# Nanobody replacements against a J domain-containing protein

The target was a J domain-containing protein from Gammaproteobacteria.

Target sequence: MEKFSWLLMDSDKLEESFQELRILVPKELGLEGLLTIDRKEDLLKVIDSYRKSVEFYSKDKYFISEKRKLAFLLKKHEKGVFDKELGITKKHYIDKVAAKEWKAKLAKEFHPDKNQGDTSLDYDEITSYINKIYNRMVGKA

Starting nanobody sequence: QVQLVESGGGLVQAGGSLRLSCAASGFTFSGIFMAWYRQAPGKEREWVAAIFVVLDSTKYADSVKGRFTISRDNAKNTVYLQMNSLKPEDTAVYYCYVLSASRYWGQGTQVTVSA

Modelled complex:
């Protein structure tokens, strides 16, 4: 299971994956050994609280639109987390042409020049995350 | 932006008490997890007490159970650590920690317990 993938799961998926997530969620939050999740209701409370925290601090309502969902995923990307949701495959890590095409696609959508009237997102920050992910794909770290 | 400011540390005799406070400042925040950690000279930082906000539960390291109590005041965005029956081995810098969308640490407050 990809890191932080549980942020995007619906309730049915969360319940189906409970036995895995009760261990994984505390670990990915950095609370392994401290947070114990014994009940499905408790798992949902923790996940919902973290979702609300992300929405509050970003000033954006992630998951209102695909663009805002992509902005959240770009910000939280780490070691392949959310690759599938960002349109990233193993090919992007070995084929520099594919990586460059991915970067160009995302950069076109989030370019500050094309989004000058939208102050709800920080497009310079989002662009920096796109570049950071691209650099990891091509080994520039 | 969130800032955490600890207070209430100082010098105290063994058997004494101190109350640490951690005030969160900045615009409204919500935390999943609030905790006190401590670091003694030459040792790694260790957790001491924790509150799991949405689970309405607390947890304590074995070394402080029965002596320390973590609490919070939701209206003030403040977490407290009441430390009773202090021992010289409780001497450390105490750090407030908040997990929300990001991880936040306070600057630390020195607690020194003399024999």
């Amino acid at each position: 299971m990809e890191k932080f993938s549980w942020l995007l799961m619906d309730s049915d998926k969360l319940e189906e994956s409970f036995q895995e997530l009760r261990i994984l969620v505390p670990k990915e939050l950095g609370l392994e050994g401290l947070l114990t999740i014994d009940r499905k209701e408790d798992l949902l409370k923790v996940i919902d609280s973290y979702r609300k925290s992300v929405e509050f601090y970003s000033k954006d309502k992630y998951f209102i639109s695909e663009k805002r969902k992509l902005a959240f995923l770009l910000k939280k990307h780490e070691k392949g987390v959310f690759d599938k949701e960002l349109g990233i495959t193993k090919k992007h890590y070995i084929d520099k042409v594919a990586a460059k095409e991915w970067k160009a696609k995302l950069a076109k959508e989030f370019h500050p020049d094309k989004n000058q009237g939208d102050t709800s997102l920080d497009y310079d920050e989002i662009t920096s995350y796109i570049n950071k992910i691209y650099n990891r794909m091509v080994g520039k770290a | 932006q969130v800032q955490l400011v600890e207070s209430g540390g100082g010098l105290v005799q063994a058997g004494g008490s101190l109350r640490l406070s951690c005030a969160a400042s900045g615009f409204t925040f919500s935390g999943i997890f609030m905790a006190w950690y401590r670091q003694a000279p030459g040792k790694e930082r260790e957790w001491v007490a924790a509150i799991f906000v949405v689970l309405d539960s607390t947890k304590y390291a074995d070394s402080v159970k029965g002596r320390f109590t973590i609490s919070r005041d939701n209206a003030k965005n403040t977490v407290y650590l009441q430390m009773n029956s202090l021992k010289p081995e409780d001497t450390a810098v105490y750090y407030c920690y908040v997990l929300s969308a990001s991880r936040y640490w306070g600057q630390g407050t020195q607690v020194t317990v003399s024999a």

All structures and binding effects described here were computed and would need confirming by experiment.

## Trial 1: F27H, R103S

The binder's replacements were F to H at position 27 and R to S at position 103. F27 had grazed target F56, and R103 had hydrogen-bonded to the backbone of target L29. The variant was predicted to bind about as tightly as the parent sequence, which was retained. H27 still grazed F56, while S103 made no lasting contact, suggesting that the arginine's bond was dispensable.

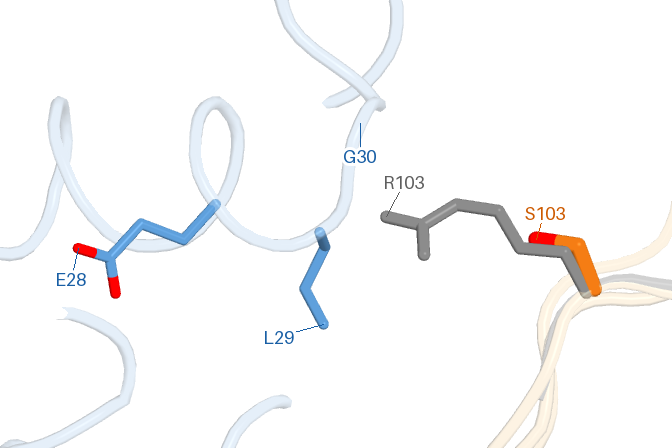
R to S at position 103 near target E28, L29 and G30, with the old side chain gray, the new one orange and target residues blue. Only one of the repeated predictions is pictured each time, with dashes for its possible hydrogen bonds; a bond that most other predictions lack is treated as absent in the text.

## Trial 2: L55H, K59F

CDR2 received L to H at position 55 and K to F at position 59. L55 had rested against target D42, K45 and V46, while K59 had touched target L34 and hydrogen-bonded to the G33 backbone. Predicted engagement faded sharply, and the parent sequence stayed. No reliable binding arrangement emerged, so contacts could not explain the loss.

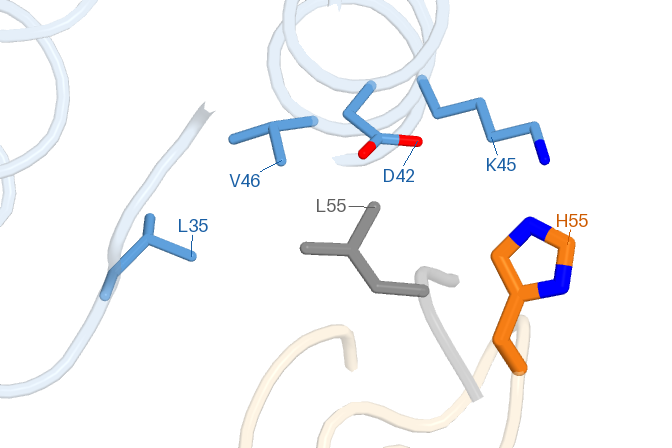
L to H at position 55 near target L35, D42, K45 and V46, with the variant laid onto the parent's pose.

## Trial 3: L55Y, L99W

This trial combined L to Y at position 55 with L to W at position 99. L55 had contacted target D42, K45 and V46, and L99, in CDR3, had met target L29 and L31. The pair severely compromised predicted affinity and was dropped. The binder could not be placed with confidence, perhaps because aromatic rings were too bulky for one or both sites.

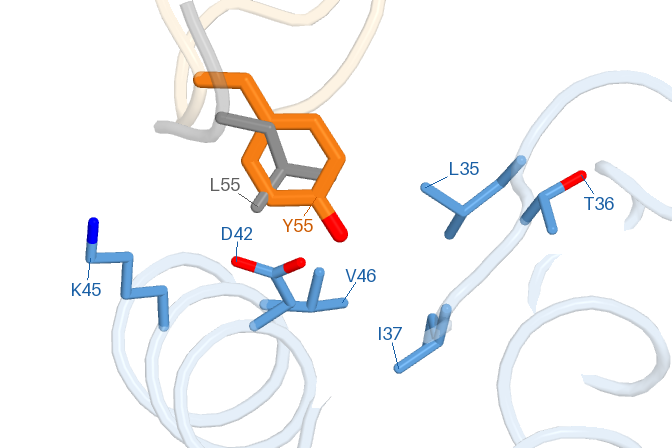
L to Y at position 55 near target L35, D42, K45 and V46.

## Trial 4: L99W

The sole replacement was L to W at position 99, where leucine had lain against target L29 and L31. The variant was predicted to bind more loosely than the parent sequence and was set aside. Its placement was uncertain, but the rigid indole plausibly fitted the target's leucines less well than a smaller, branched side chain.

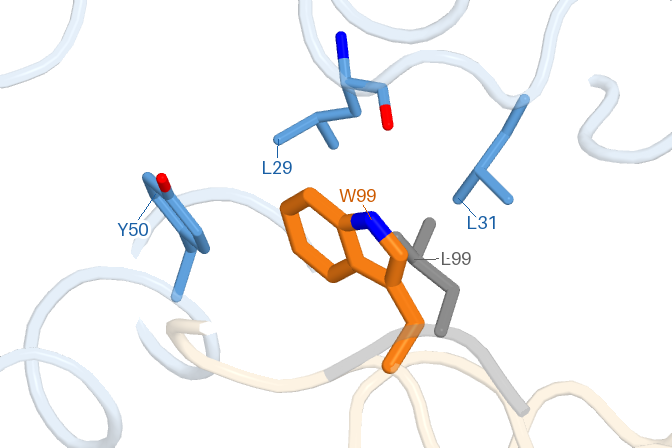
L to W at position 99 near target L29, L31 and Y50.

## Trial 5: I32A, F52L

The binder received I to A at position 32, in CDR1, and F to L at position 52, in CDR2. I32 had contacted target S49 and Y50, and F52 had covered target L34 and L35. Modelled engagement weakened, leaving the parent sequence in place. No dependable structure emerged, though both replacements removed hydrophobic surface that may have mattered.

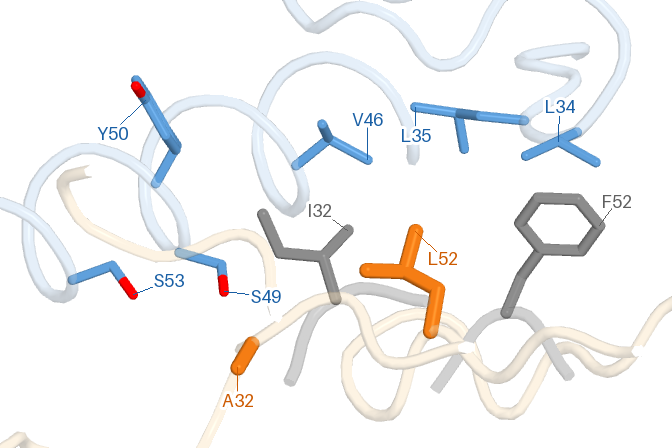
F to L at position 52 and I to A at position 32 near target L34, L35, S49 and Y50.

## Trial 6: T28I, I32L, F33V, F52I

The replacements were T to I at position 28, I to L at position 32, F to V at position 33 and F to I at position 52. On the target, the old residues had respectively touched F56; S49 and Y50; L31 and L34; and L34 and L35. The set boosted predicted affinity, giving a new parent sequence.

I28 grazed target Y57, L32 kept its predecessor's partners, V33 met target L31, and I52 only brushed L34 and L35. Binder A50 gained contact with target L34. Removing the rings may have let this target loop settle closer, although no replacement was isolated.

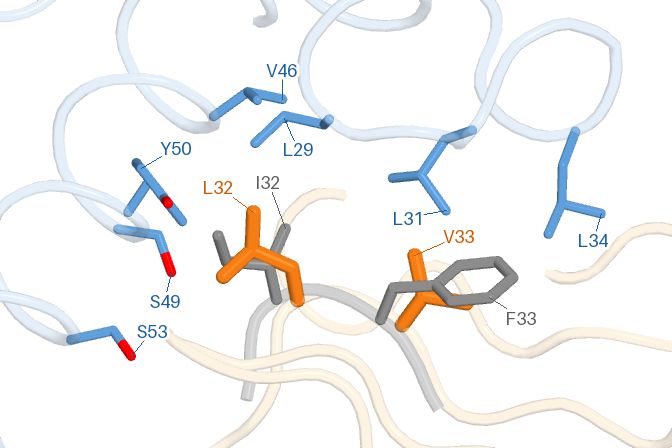
I to L at position 32 and F to V at position 33 near target L31, L34, S49 and Y50.

## Trial 7: K59N

The replacement was K to N at position 59, where lysine had touched target L34 and hydrogen-bonded to the G33 backbone. The variant was predicted to bind more tightly and became the parent sequence. N59 bonded to the backbones of both G33 and L34, and binder I52 settled against target L35. The short amide probably matched the loop's exposed backbone better than a long, flexible lysine.

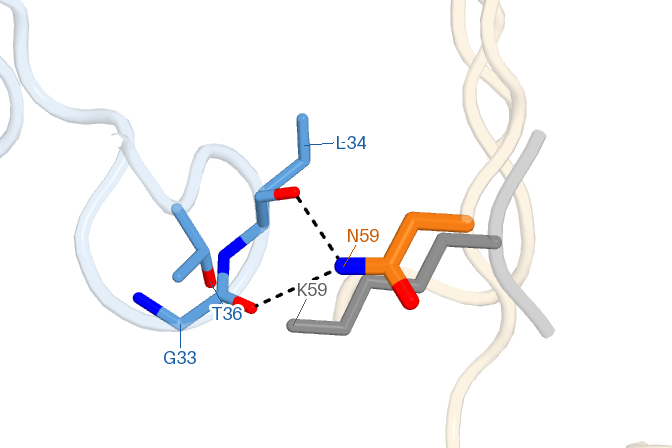
K to N at position 59 near target G33, L34 and T36.

## Trial 8: N59F, Y97I

This trial paired N to F at position 59 with Y to I at position 97. N59 had bonded to the target backbone at G33 and L34, and Y97 had grazed target L29 and L31. Computed engagement fell steeply, and the parent sequence stayed. The binder's placement was unresolved. Phenylalanine's side chain cannot make the amide's hydrogen bonds, a likely cost, though losing Y97 may also have contributed.

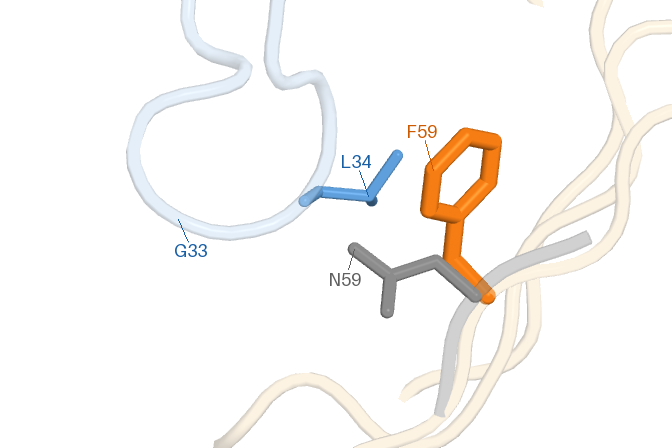
N to F at position 59 near target G33 and L34, with the variant laid onto the parent's pose.

## Trial 9: L32F, L55M, S100Y, R103Q

The binder received L to F at position 32, L to M at position 55, S to Y at position 100 and R to Q at position 103. L32 had contacted target S49 and Y50, and L55 target D42, K45 and V46. S100 had brushed target Y50 and S53, while R103 had bonded to target L29. The set greatly compromised predicted affinity and was dropped.

F32 additionally reached target L29 and V46, Y100 met target S53, and the binder's A101 backbone bonded to target Y50. However, M55 lost target K45, and Q103 only grazed L29. The contacts did not readily explain so large a loss, though the added rings may have strained the fit.

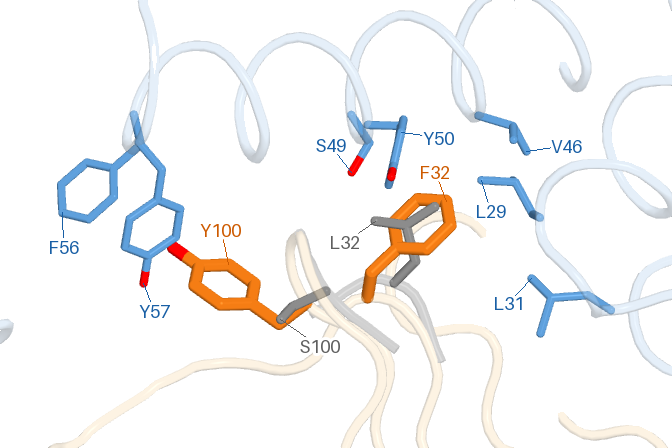
L to F at position 32 and S to Y at position 100 near target L29, V46, S49 and Y50, with the parent laid onto the new pose.

## Trial 10: G31P, R103H

The replacements were G to P at position 31 and R to H at position 103. G31 had made no lasting target contact, and R103 had bonded to the backbone of target L29. The variant was predicted to bind more tightly and became the parent sequence.

P31 also lacked a steady partner, and H103 merely brushed L29. The binder's I28 backbone gained a hydrogen bond to target Y57, and Y97 settled on target L31, while binder V33 and A101 lost their packing against target L31 and V54, respectively. Proline may have stiffened CDR1 favorably, but its effect was not isolated.

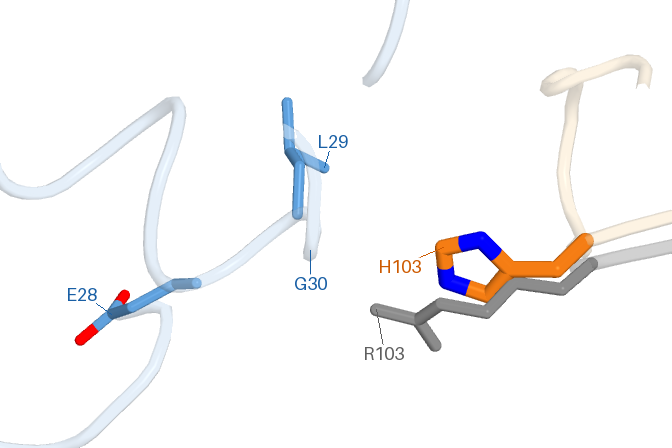
R to H at position 103 near target E28, L29 and G30.

## Trial 11: F27H, L32K, V54I, A101I

This trial combined F to H at position 27, L to K at position 32, V to I at position 54 and A to I at position 101. On the target, the old residues had respectively touched Y57 (lightly); S49 and Y50; K45, V46 and S49; and S53 and Y57. Predicted engagement faded, and the parent sequence stayed.

K32 hydrogen-bonded to target S49 and S53, and I101 reached further, to target Y50, V54, F72 and K76. However, H27 lost contact, I54 kept only target V46, I28 left target F56 and Y57, and N59 lost its bond to target G33. The binder may have shifted to accommodate the new side chains, sacrificing existing contacts.

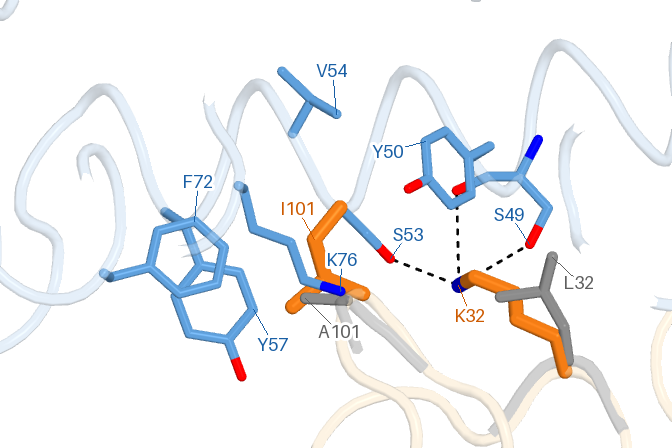
A to I at position 101 and L to K at position 32 near target S49, Y50, S53, Y57 and F72, with the parent laid onto the new pose.

## Trial 12: L32I

The sole replacement was L to I at position 32, where leucine had rested against target S49 and Y50. It left predicted affinity about unchanged, and the parent sequence was retained. I32 kept the same partners, suggesting that this stretch of target helix accepted either branching pattern.

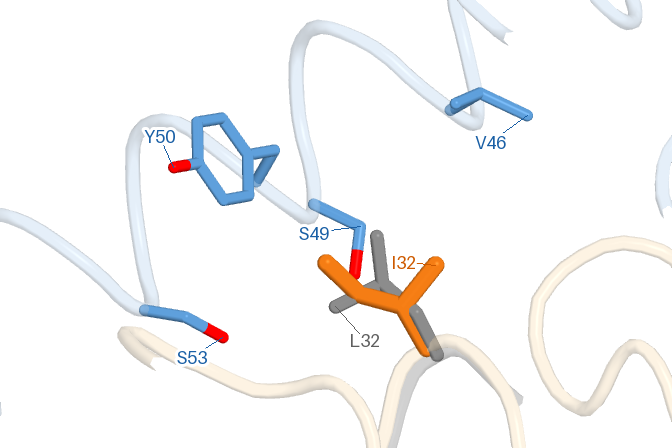
L to I at position 32 near target V46, S49, Y50 and S53.

## Trial 13: I28T, L32I, V33F, N59K

Starting residues returned through I to T at position 28, L to I at position 32, V to F at position 33 and N to K at position 59. On the target, the outgoing residues had respectively contacted F56 and Y57; S49 and Y50; L31 and L34 (lightly); and the G33 and L34 backbones. The variant was predicted to bind far more loosely than the parent sequence and was dropped.

T28 lost contact, I32 kept the same partners, F33 pressed against target L31 and L34, and K59 bonded only to G33. Binder Y37 and A50 lost target L34, and W47 lost G33. The longer side chains may have held that loop away from the binder's framework.

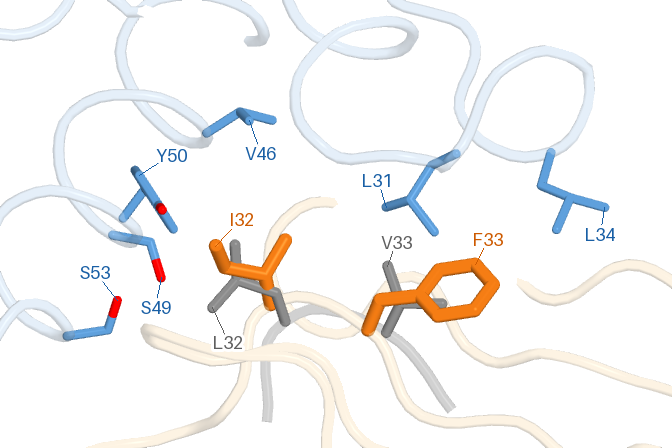
L to I at position 32 and V to F at position 33 near target L31, L34, S49 and Y50.

## Trial 14: I28T, Y97R

The binder received I to T at position 28 and Y to R at position 97. I28 had touched target F56 and bonded through its backbone to Y57, while Y97 had rested on target L31. Modelled engagement weakened greatly, and the parent sequence stayed.

T28 kept only F56, and R97 found no steady partner. Binder L32 moved from target S49 and Y50 to V46, while F29 and A101 made new contacts with target S53. A charge beside the target's leucines was plausibly costly, but neither replacement was tested alone.

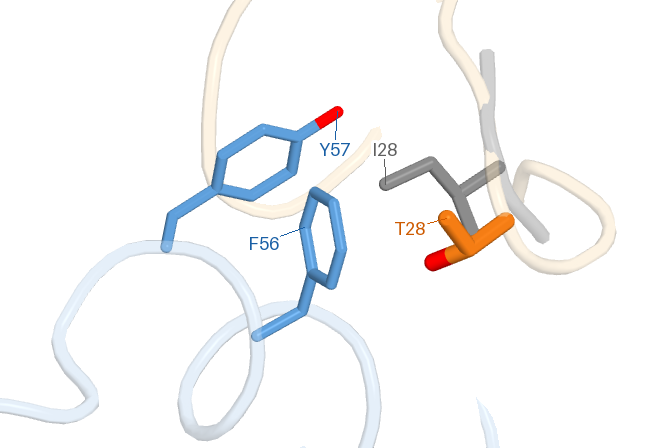
I to T at position 28 near target F56 and Y57.

## Trial 15: V54P

The replacement was V to P at position 54 of the binder, where valine had contacted target K45, V46 and S49. It boosted predicted affinity over the parent sequence and was kept. P54 retained K45 and S49. Binder S30 gained a hydrogen bond to the target's S49 backbone and contact with S53, L32 exchanged target S49 for V46, and I28 left target F56 and Y57. Proline may have constrained CDR2 in a way that reseated CDR1 along the helix.

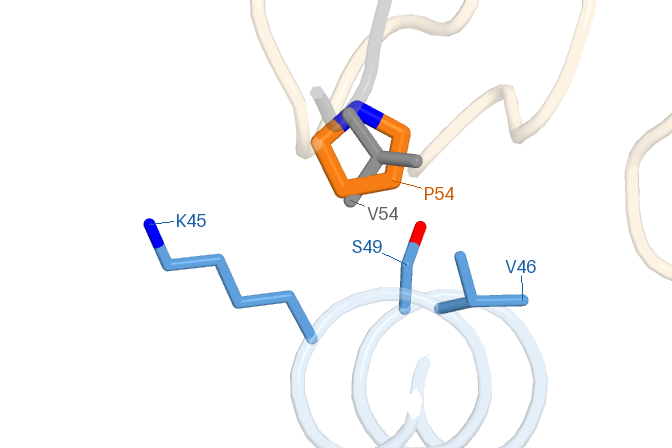
V to P at position 54 near target K45, V46 and S49.

## The resulting design

The best design came from trial 15 and was predicted to bind far better than the start. It carried I28, P31, L32, V33, I52, P54, N59 and H103.

Final sequence: QVQLVESGGGLVQAGGSLRLSCAASGFIFSPLVMAWYRQAPGKEREWVAAIIVPLDSTNYADSVKGRFTISRDNAKNTVYLQMNSLKPEDTAVYYCYVLSASHYWGQGTQVTVSA

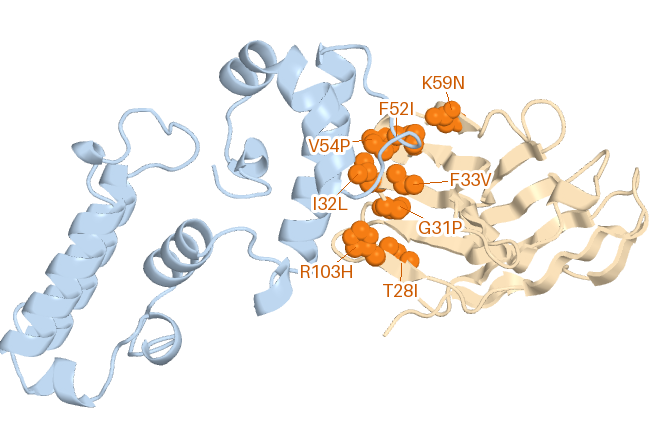
The whole final complex, with the target pale blue, the binder pale orange and side chains that differ from the start as orange spheres.

## What the predictions favored

At the target's loop, the predictions favored a short amide at binder position 59, bonding to the G33 and L34 backbones. Binder V33, Y37, W47 and A50 surrounded target L34, I52 met target L35, and L99 covered target L29 and L31. Aliphatic residues at positions 33 and 52 were favored as part of a combination.

Along the target's helix, the predictions favored proline at binder position 54 and accepted leucine or isoleucine at position 32. Binder L55 lay against target D42, K45 and V46, and S30 hydrogen-bonded to target S49. The binder's aromatic F29 covered target K52, F56 and Y57, while its small A101 fitted against target S53, V54 and Y57.

The clearest thing to avoid was tryptophan at binder position 99, which lowered predicted affinity by itself. Replacing L55 or Y97, or placing phenylalanine at position 59, was disfavored each time, though always alongside other replacements. Overall, the predictions favored compact side chains and backbone hydrogen bonds over added bulk.